The target is the bacterial toxin YoeB: MMEIKELRDDLKLYLKKHNLLKKYNKAKGLFENNPLHPSLNTEILEPKHRLIYSFRIDIQYRAIFLYIDDNEIEIIAITNHYK

The starting binder is an antibody Fv: VH: EVQLVESGGGLVQPGGSLRLSCAASGFTLSDYQMNWVRQAPGKGLEWVGEILKVGPHETTHYAESVKGRFTISRDDSKNSLYLQMNSLKTEDTAVYYCARVPASGPDSDNPDDNKAPWGQGTTVTVSS VL: DIVMTQTPLSLSVTPGQPASISCKSSQSLTLLFGRIALNWVLQKPGQSPQRLIYEASNRDSGVPDRFSGSGSGTDFTLKISRVEAEDVGVYYCMQIMRGLTFGQGTKLEIK

Antibody residues carry H: or L: for the heavy or light chain, target residues have no prefix, and numbering is sequential along each chain. All structures and outcomes here are computed, with none measured experimentally.

At the site, CDR-L1 lies against a largely hydrophobic patch around L36, I44, L51, Y53 and Y67, while CDR-L3 follows Y67 through D70. CDR-H3 meets helical K48 and H49, and CDR-H2 reaches strand residues I64 and A77.

What does H:H57→V do, given that this CDR-H2 histidine rests against A77?

Prediction: The variant ranks higher and becomes the reference, the design to beat. Valine keeps the A77 contact, although framework H:H61 loses its hydrogen bond to E74. A nonpolar side chain may better suit alanine's methyl group.

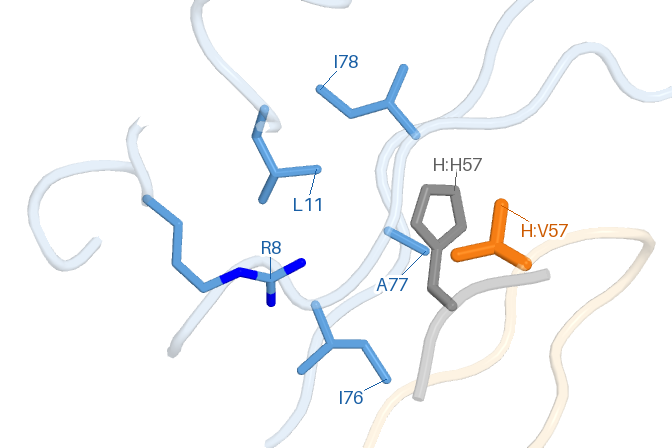
H:H57→V near I76, A77 and I78, with the old side chain gray, the new one orange and target residues blue. Only one of the repeated predictions is pictured each time, with dashes for its possible hydrogen bonds; the text goes by what most predictions agree on, which may be fewer bonds.

What follows from H:Q33→H / H:V57→F / H:P102→L? The CDR-H1 glutamine grazes R50, the valine touches A77, and the CDR-H3 proline meets H49, also hydrogen-bonding to it through its own backbone.

Prediction: This combination comes out ahead and is the new reference. Each position keeps its partner, though the hydrogen bond goes, as does L:I96's contact with L51. Larger hydrophobic side chains may cover the surface better, but no swap can be credited alone.

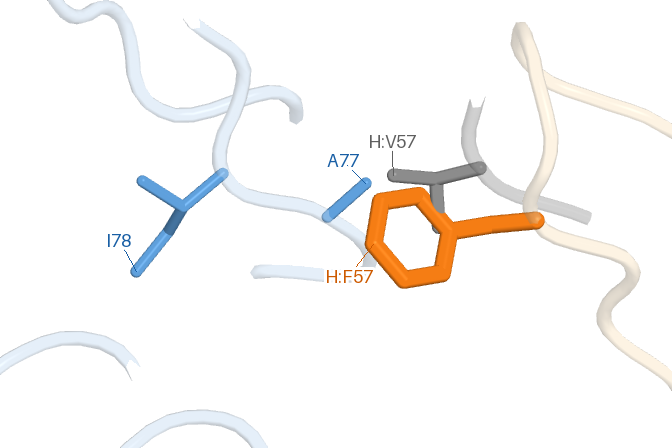
H:V57→F beside A77 and I78.

How about H:H33→D / L:F33→K? The histidine only brushes R50, while the CDR-L1 phenylalanine nestles among L36, T42, E43, I44 and Y53.

Prediction: Computed binding is greatly reduced, and no reliable placement emerges. Putting a charge into the ring's largely nonpolar surroundings is a plausible cause, though the aspartate may contribute.

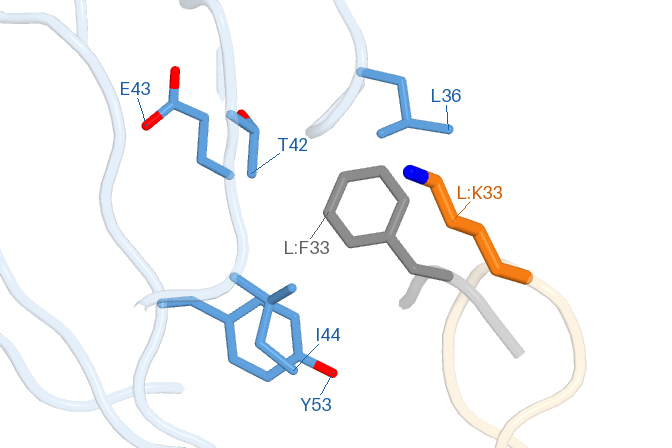
L:F33→K laid onto the reference pose, among L36, I44 and Y53.

Where does H:S104→Y / H:D107→Q lead? In CDR-H3, the serine touches H49 and the aspartate hydrogen-bonds to H49's backbone.

Prediction: The variant underperforms in silico. Tyrosine spreads across I44, K48, H49 and L51, while glutamine touches H49 without the bond. The bulky ring may fit awkwardly, but the contacts alone do not explain the decline.

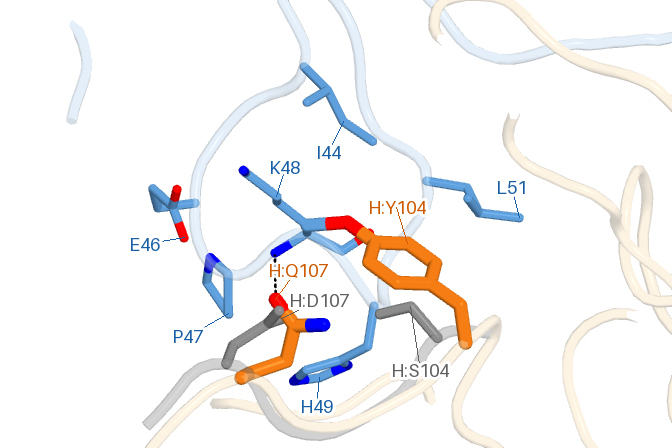
H:S104→Y / H:D107→Q with I44, K48, H49 and L51.

What happens with L:R98→I? This CDR-L3 arginine lies against I68 and forms a salt bridge with E74, but also sits near positively charged K5.

Prediction: It ranks far lower. Isoleucine contacts L66, Y67 and I68, but the pose shifts, separating H:Y32 from H49 and costing L:Q27 its D69 contact and its bond to D70. The salt bridge probably helps position the antibody in a way that nonpolar packing cannot.

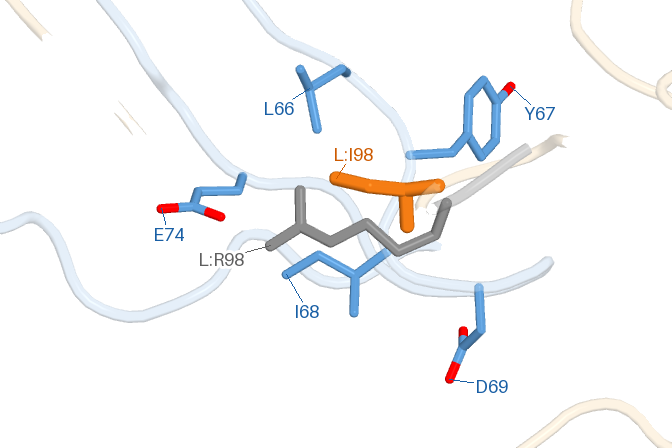
L:R98→I beside L66, Y67, I68 and E74.

How does H:A103→S / H:S104→G / L:R35→K fare? The alanine touches H49 and L51 and shares a backbone-to-backbone hydrogen bond with H49. The serine also meets H49, and the CDR-L1 arginine lies along I44 and L51.

Prediction: Modelled binding is essentially unchanged, so the reference stays. The new serine keeps both neighbours and bonds to H49's backbone, glycine scarcely reaches H49, and lysine retains I44 and L51. Similar local packing may explain the tie.

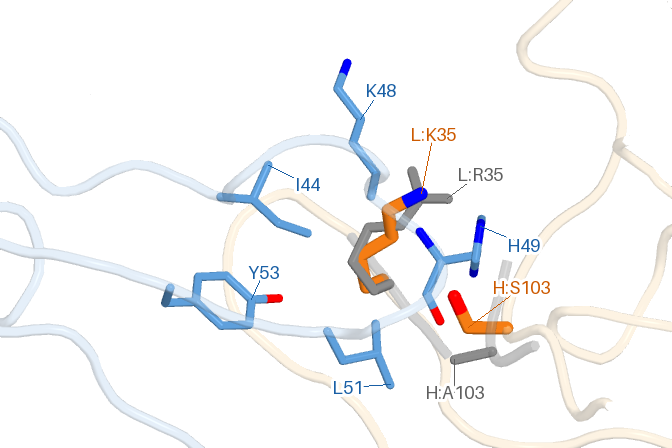
L:R35→K / H:A103→S around I44, H49 and L51.

What of L:R98→K, which puts another positive side chain where arginine meets I68 and E74?

Prediction: Lysine is inferior by the score. It keeps I68 but makes no salt bridge, while heavy-chain contacts are both gained and lost. Charge alone seems insufficient: engaging E74 may take arginine's longer reach and broad guanidinium group.

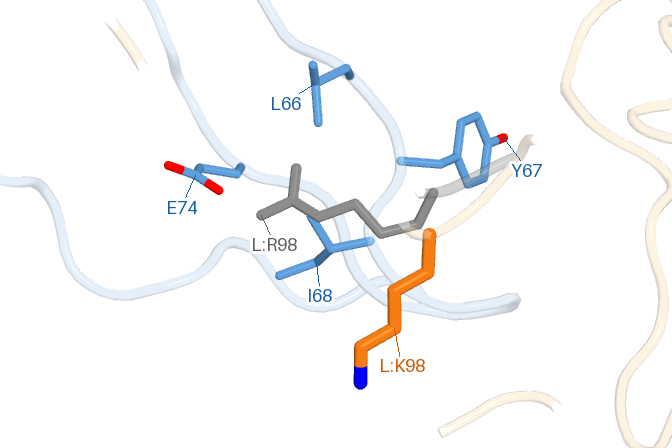
L:R98→K near I68 and E74.

What comes of H:Y32→L / H:S104→K, where the CDR-H1 tyrosine and the serine both touch H49?

Prediction: The variant ranks about level and is not kept. Leucine skims R50, lysine meets P47, and H:A103 loses its bond to H49. Gains elsewhere, including a bond from H:D31's backbone to R50, may compensate.

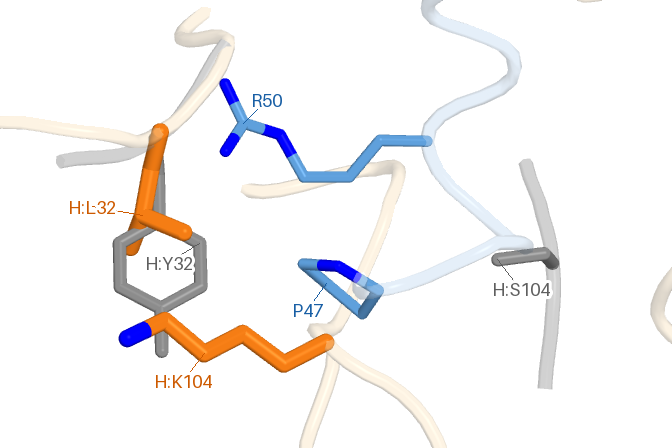
H:S104→K / H:Y32→L near P47 and R50, with the reference laid onto the variant's pose.

And H:D107→S / L:R98→G? The aspartate bonds to H49's backbone, and the arginine engages I68 and E74.

Prediction: This pair comes out far behind. Serine hardly reaches E46, glycine only grazes I68 and D69, and H:Y32 and H:L102 leave H49. Losing the salt bridge is a likely contributor, consistent with the single swaps of L:R98.

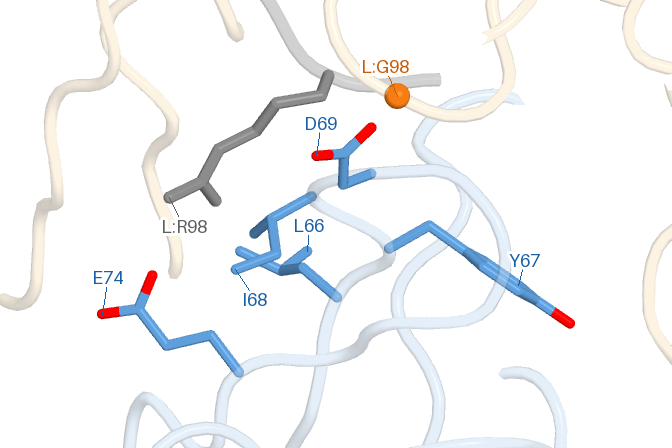
L:R98→G with I68, D69 and E74.

How does CDR-H2 respond to H:V54→I / H:F57→L, where valine touches I64 and phenylalanine touches A77?

Prediction: Expected binding is sharply reduced. Isoleucine meets I52 and I76 instead of I64, leucine stays on A77, and L:F33 loses I44. Both swaps preserve hydrophobic character, so shape probably matters, though their effects cannot be separated.

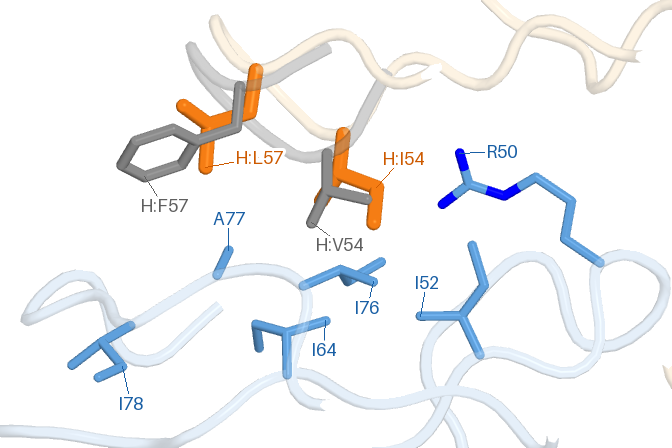
H:V54→I / H:F57→L among I52, I64, I76 and A77.

What would L:L32→G / L:R98→L do? The CDR-L1 leucine sits against P35, L36 and Y53, with its backbone bonded to Y53 and Y67. The arginine meets I68 and E74.

Prediction: The variant underperforms heavily in silico, yielding no trustworthy pose. Glycine removes a hydrophobic side chain and may loosen the loop, while leucine cannot form a salt bridge. Either could be responsible.

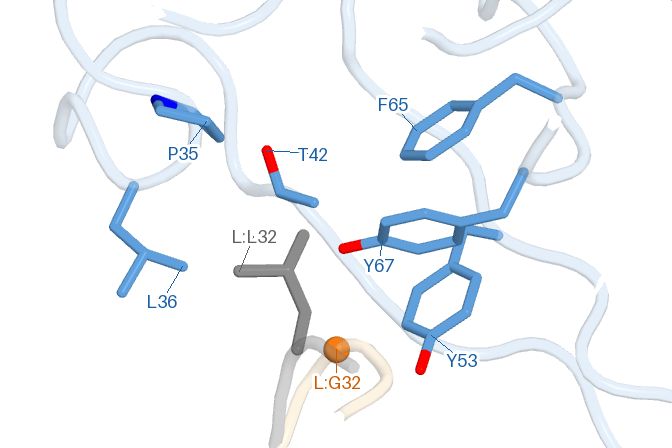
L:L32→G laid onto the reference pose, near P35, L36, Y53 and Y67.

What about H:L52→W / L:M97→N? The CDR-H2 leucine contacts I52, and the CDR-L3 methionine runs along Y67, D69 and D70.

Prediction: It ranks far below the reference, and its placement is uncertain. Tryptophan may be too large, or asparagine too short and polar, but there are no dependable contacts to decide.

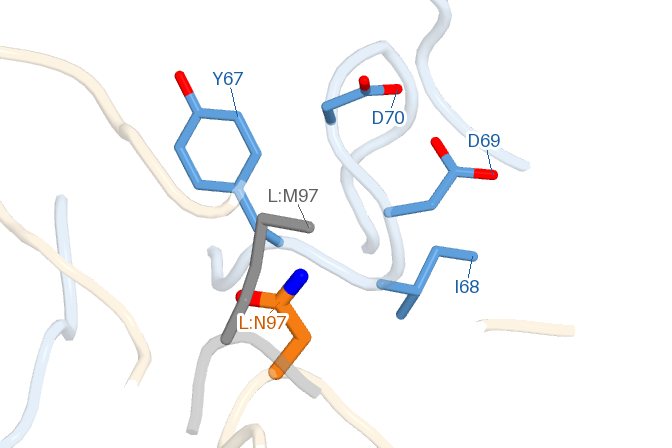
L:M97→N beside Y67, D69 and D70.

What does L:R35→K do on its own, where arginine lies along I44 and L51?

Prediction: Computed binding is about the same, and the reference stands. Lysine keeps both contacts and adds K48. This position probably uses the hydrocarbon stem that both side chains offer.

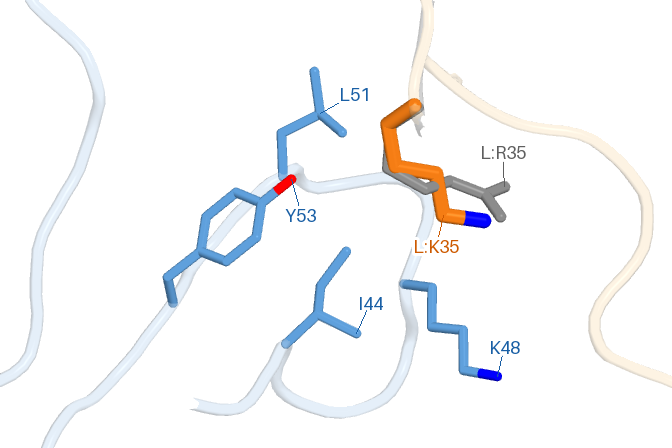
L:R35→K with I44, K48 and L51.

How does H:S104→T / L:F33→W compare? The serine touches H49, and the phenylalanine contacts L36, T42, E43, I44 and Y53.

Prediction: The pair is far inferior by the score. Both positions keep their partners, but neighbouring L:L32 loses P35. The larger ring may displace the loop, although so small a contact change explains little and threonine may share the blame.

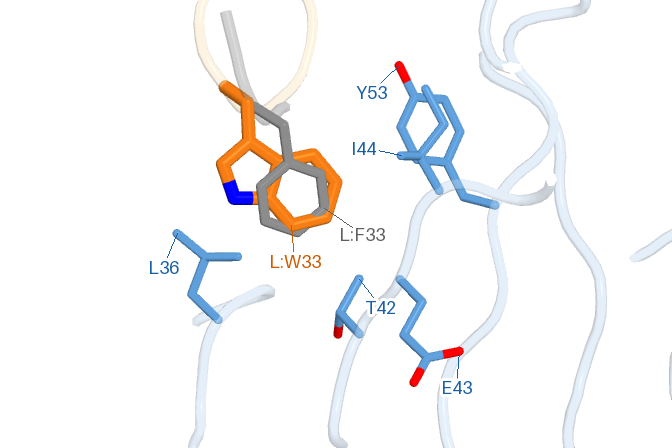
L:F33→W among L36, T42, E43, I44 and Y53.

What results from H:D107→I / L:S28→Y? The aspartate bonds to H49's backbone, and the CDR-L1 serine bonds through its own backbone to D70.

Prediction: The variant outperforms the reference in silico and replaces it. Isoleucine trades the hydrogen bond for packing against H49. Tyrosine keeps the backbone bond and also leans on D70, while L:R98 gains a bond to Y67's backbone. Added packing may explain the gain, but neither swap is tested alone.

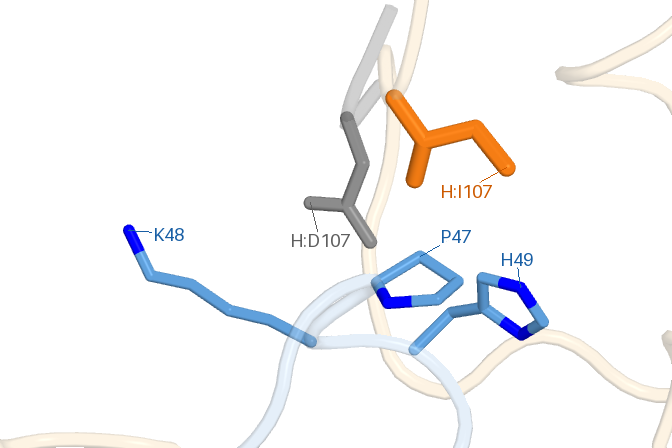
H:D107→I beside P47, K48 and H49.

This variant is the overall best and ranks far above the start in the prediction. It carries H:Q33→H / H:H57→F / H:P102→L / H:D107→I / L:S28→Y.

Its sequence is: VH: EVQLVESGGGLVQPGGSLRLSCAASGFTLSDYHMNWVRQAPGKGLEWVGEILKVGPFETTHYAESVKGRFTISRDDSKNSLYLQMNSLKTEDTAVYYCARVLASGPISDNPDDNKAPWGQGTTVTVSS VL: DIVMTQTPLSLSVTPGQPASISCKSSQYLTLLFGRIALNWVLQKPGQSPQRLIYEASNRDSGVPDRFSGSGSGTDFTLKISRVEAEDVGVYYCMQIMRGLTFGQGTKLEIK

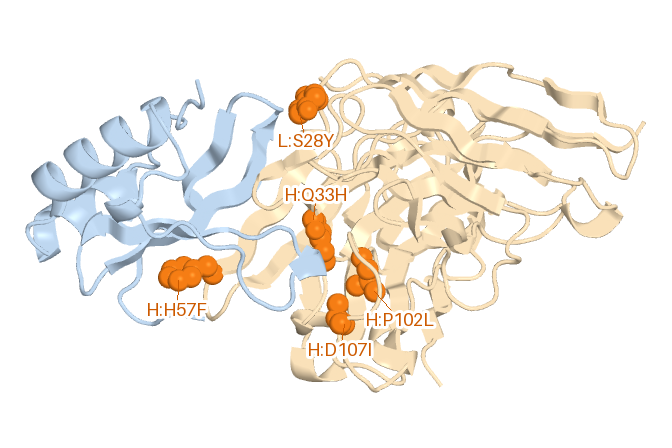
The final complex, with the target pale blue, the binder pale orange and side chains that differ from the start as orange spheres.

What, then, does YoeB want from a binder? On the light chain, the predictions most clearly favor arginine at L:98, paired with E74, where even lysine falls short. They also favor keeping hydrophobic L:L32 and L:F33 against L36 and Y53, and L:M97 along Y67, though that evidence comes from combined swaps. L:35 accepts arginine or lysine, and L:28 accommodates tyrosine against D70.

On the heavy chain, the predictions favor well-fitted nonpolar side chains: H:L52 and H:V54 by I52 and I64, H:F57 on A77, and H:L102 and H:I107 around H49. They argue against breaking the E74 salt bridge and, more tentatively, against charge or extra bulk at L:33, large rings at H:52 or H:104, and treating similar hydrophobic residues in CDR-H2 as interchangeable.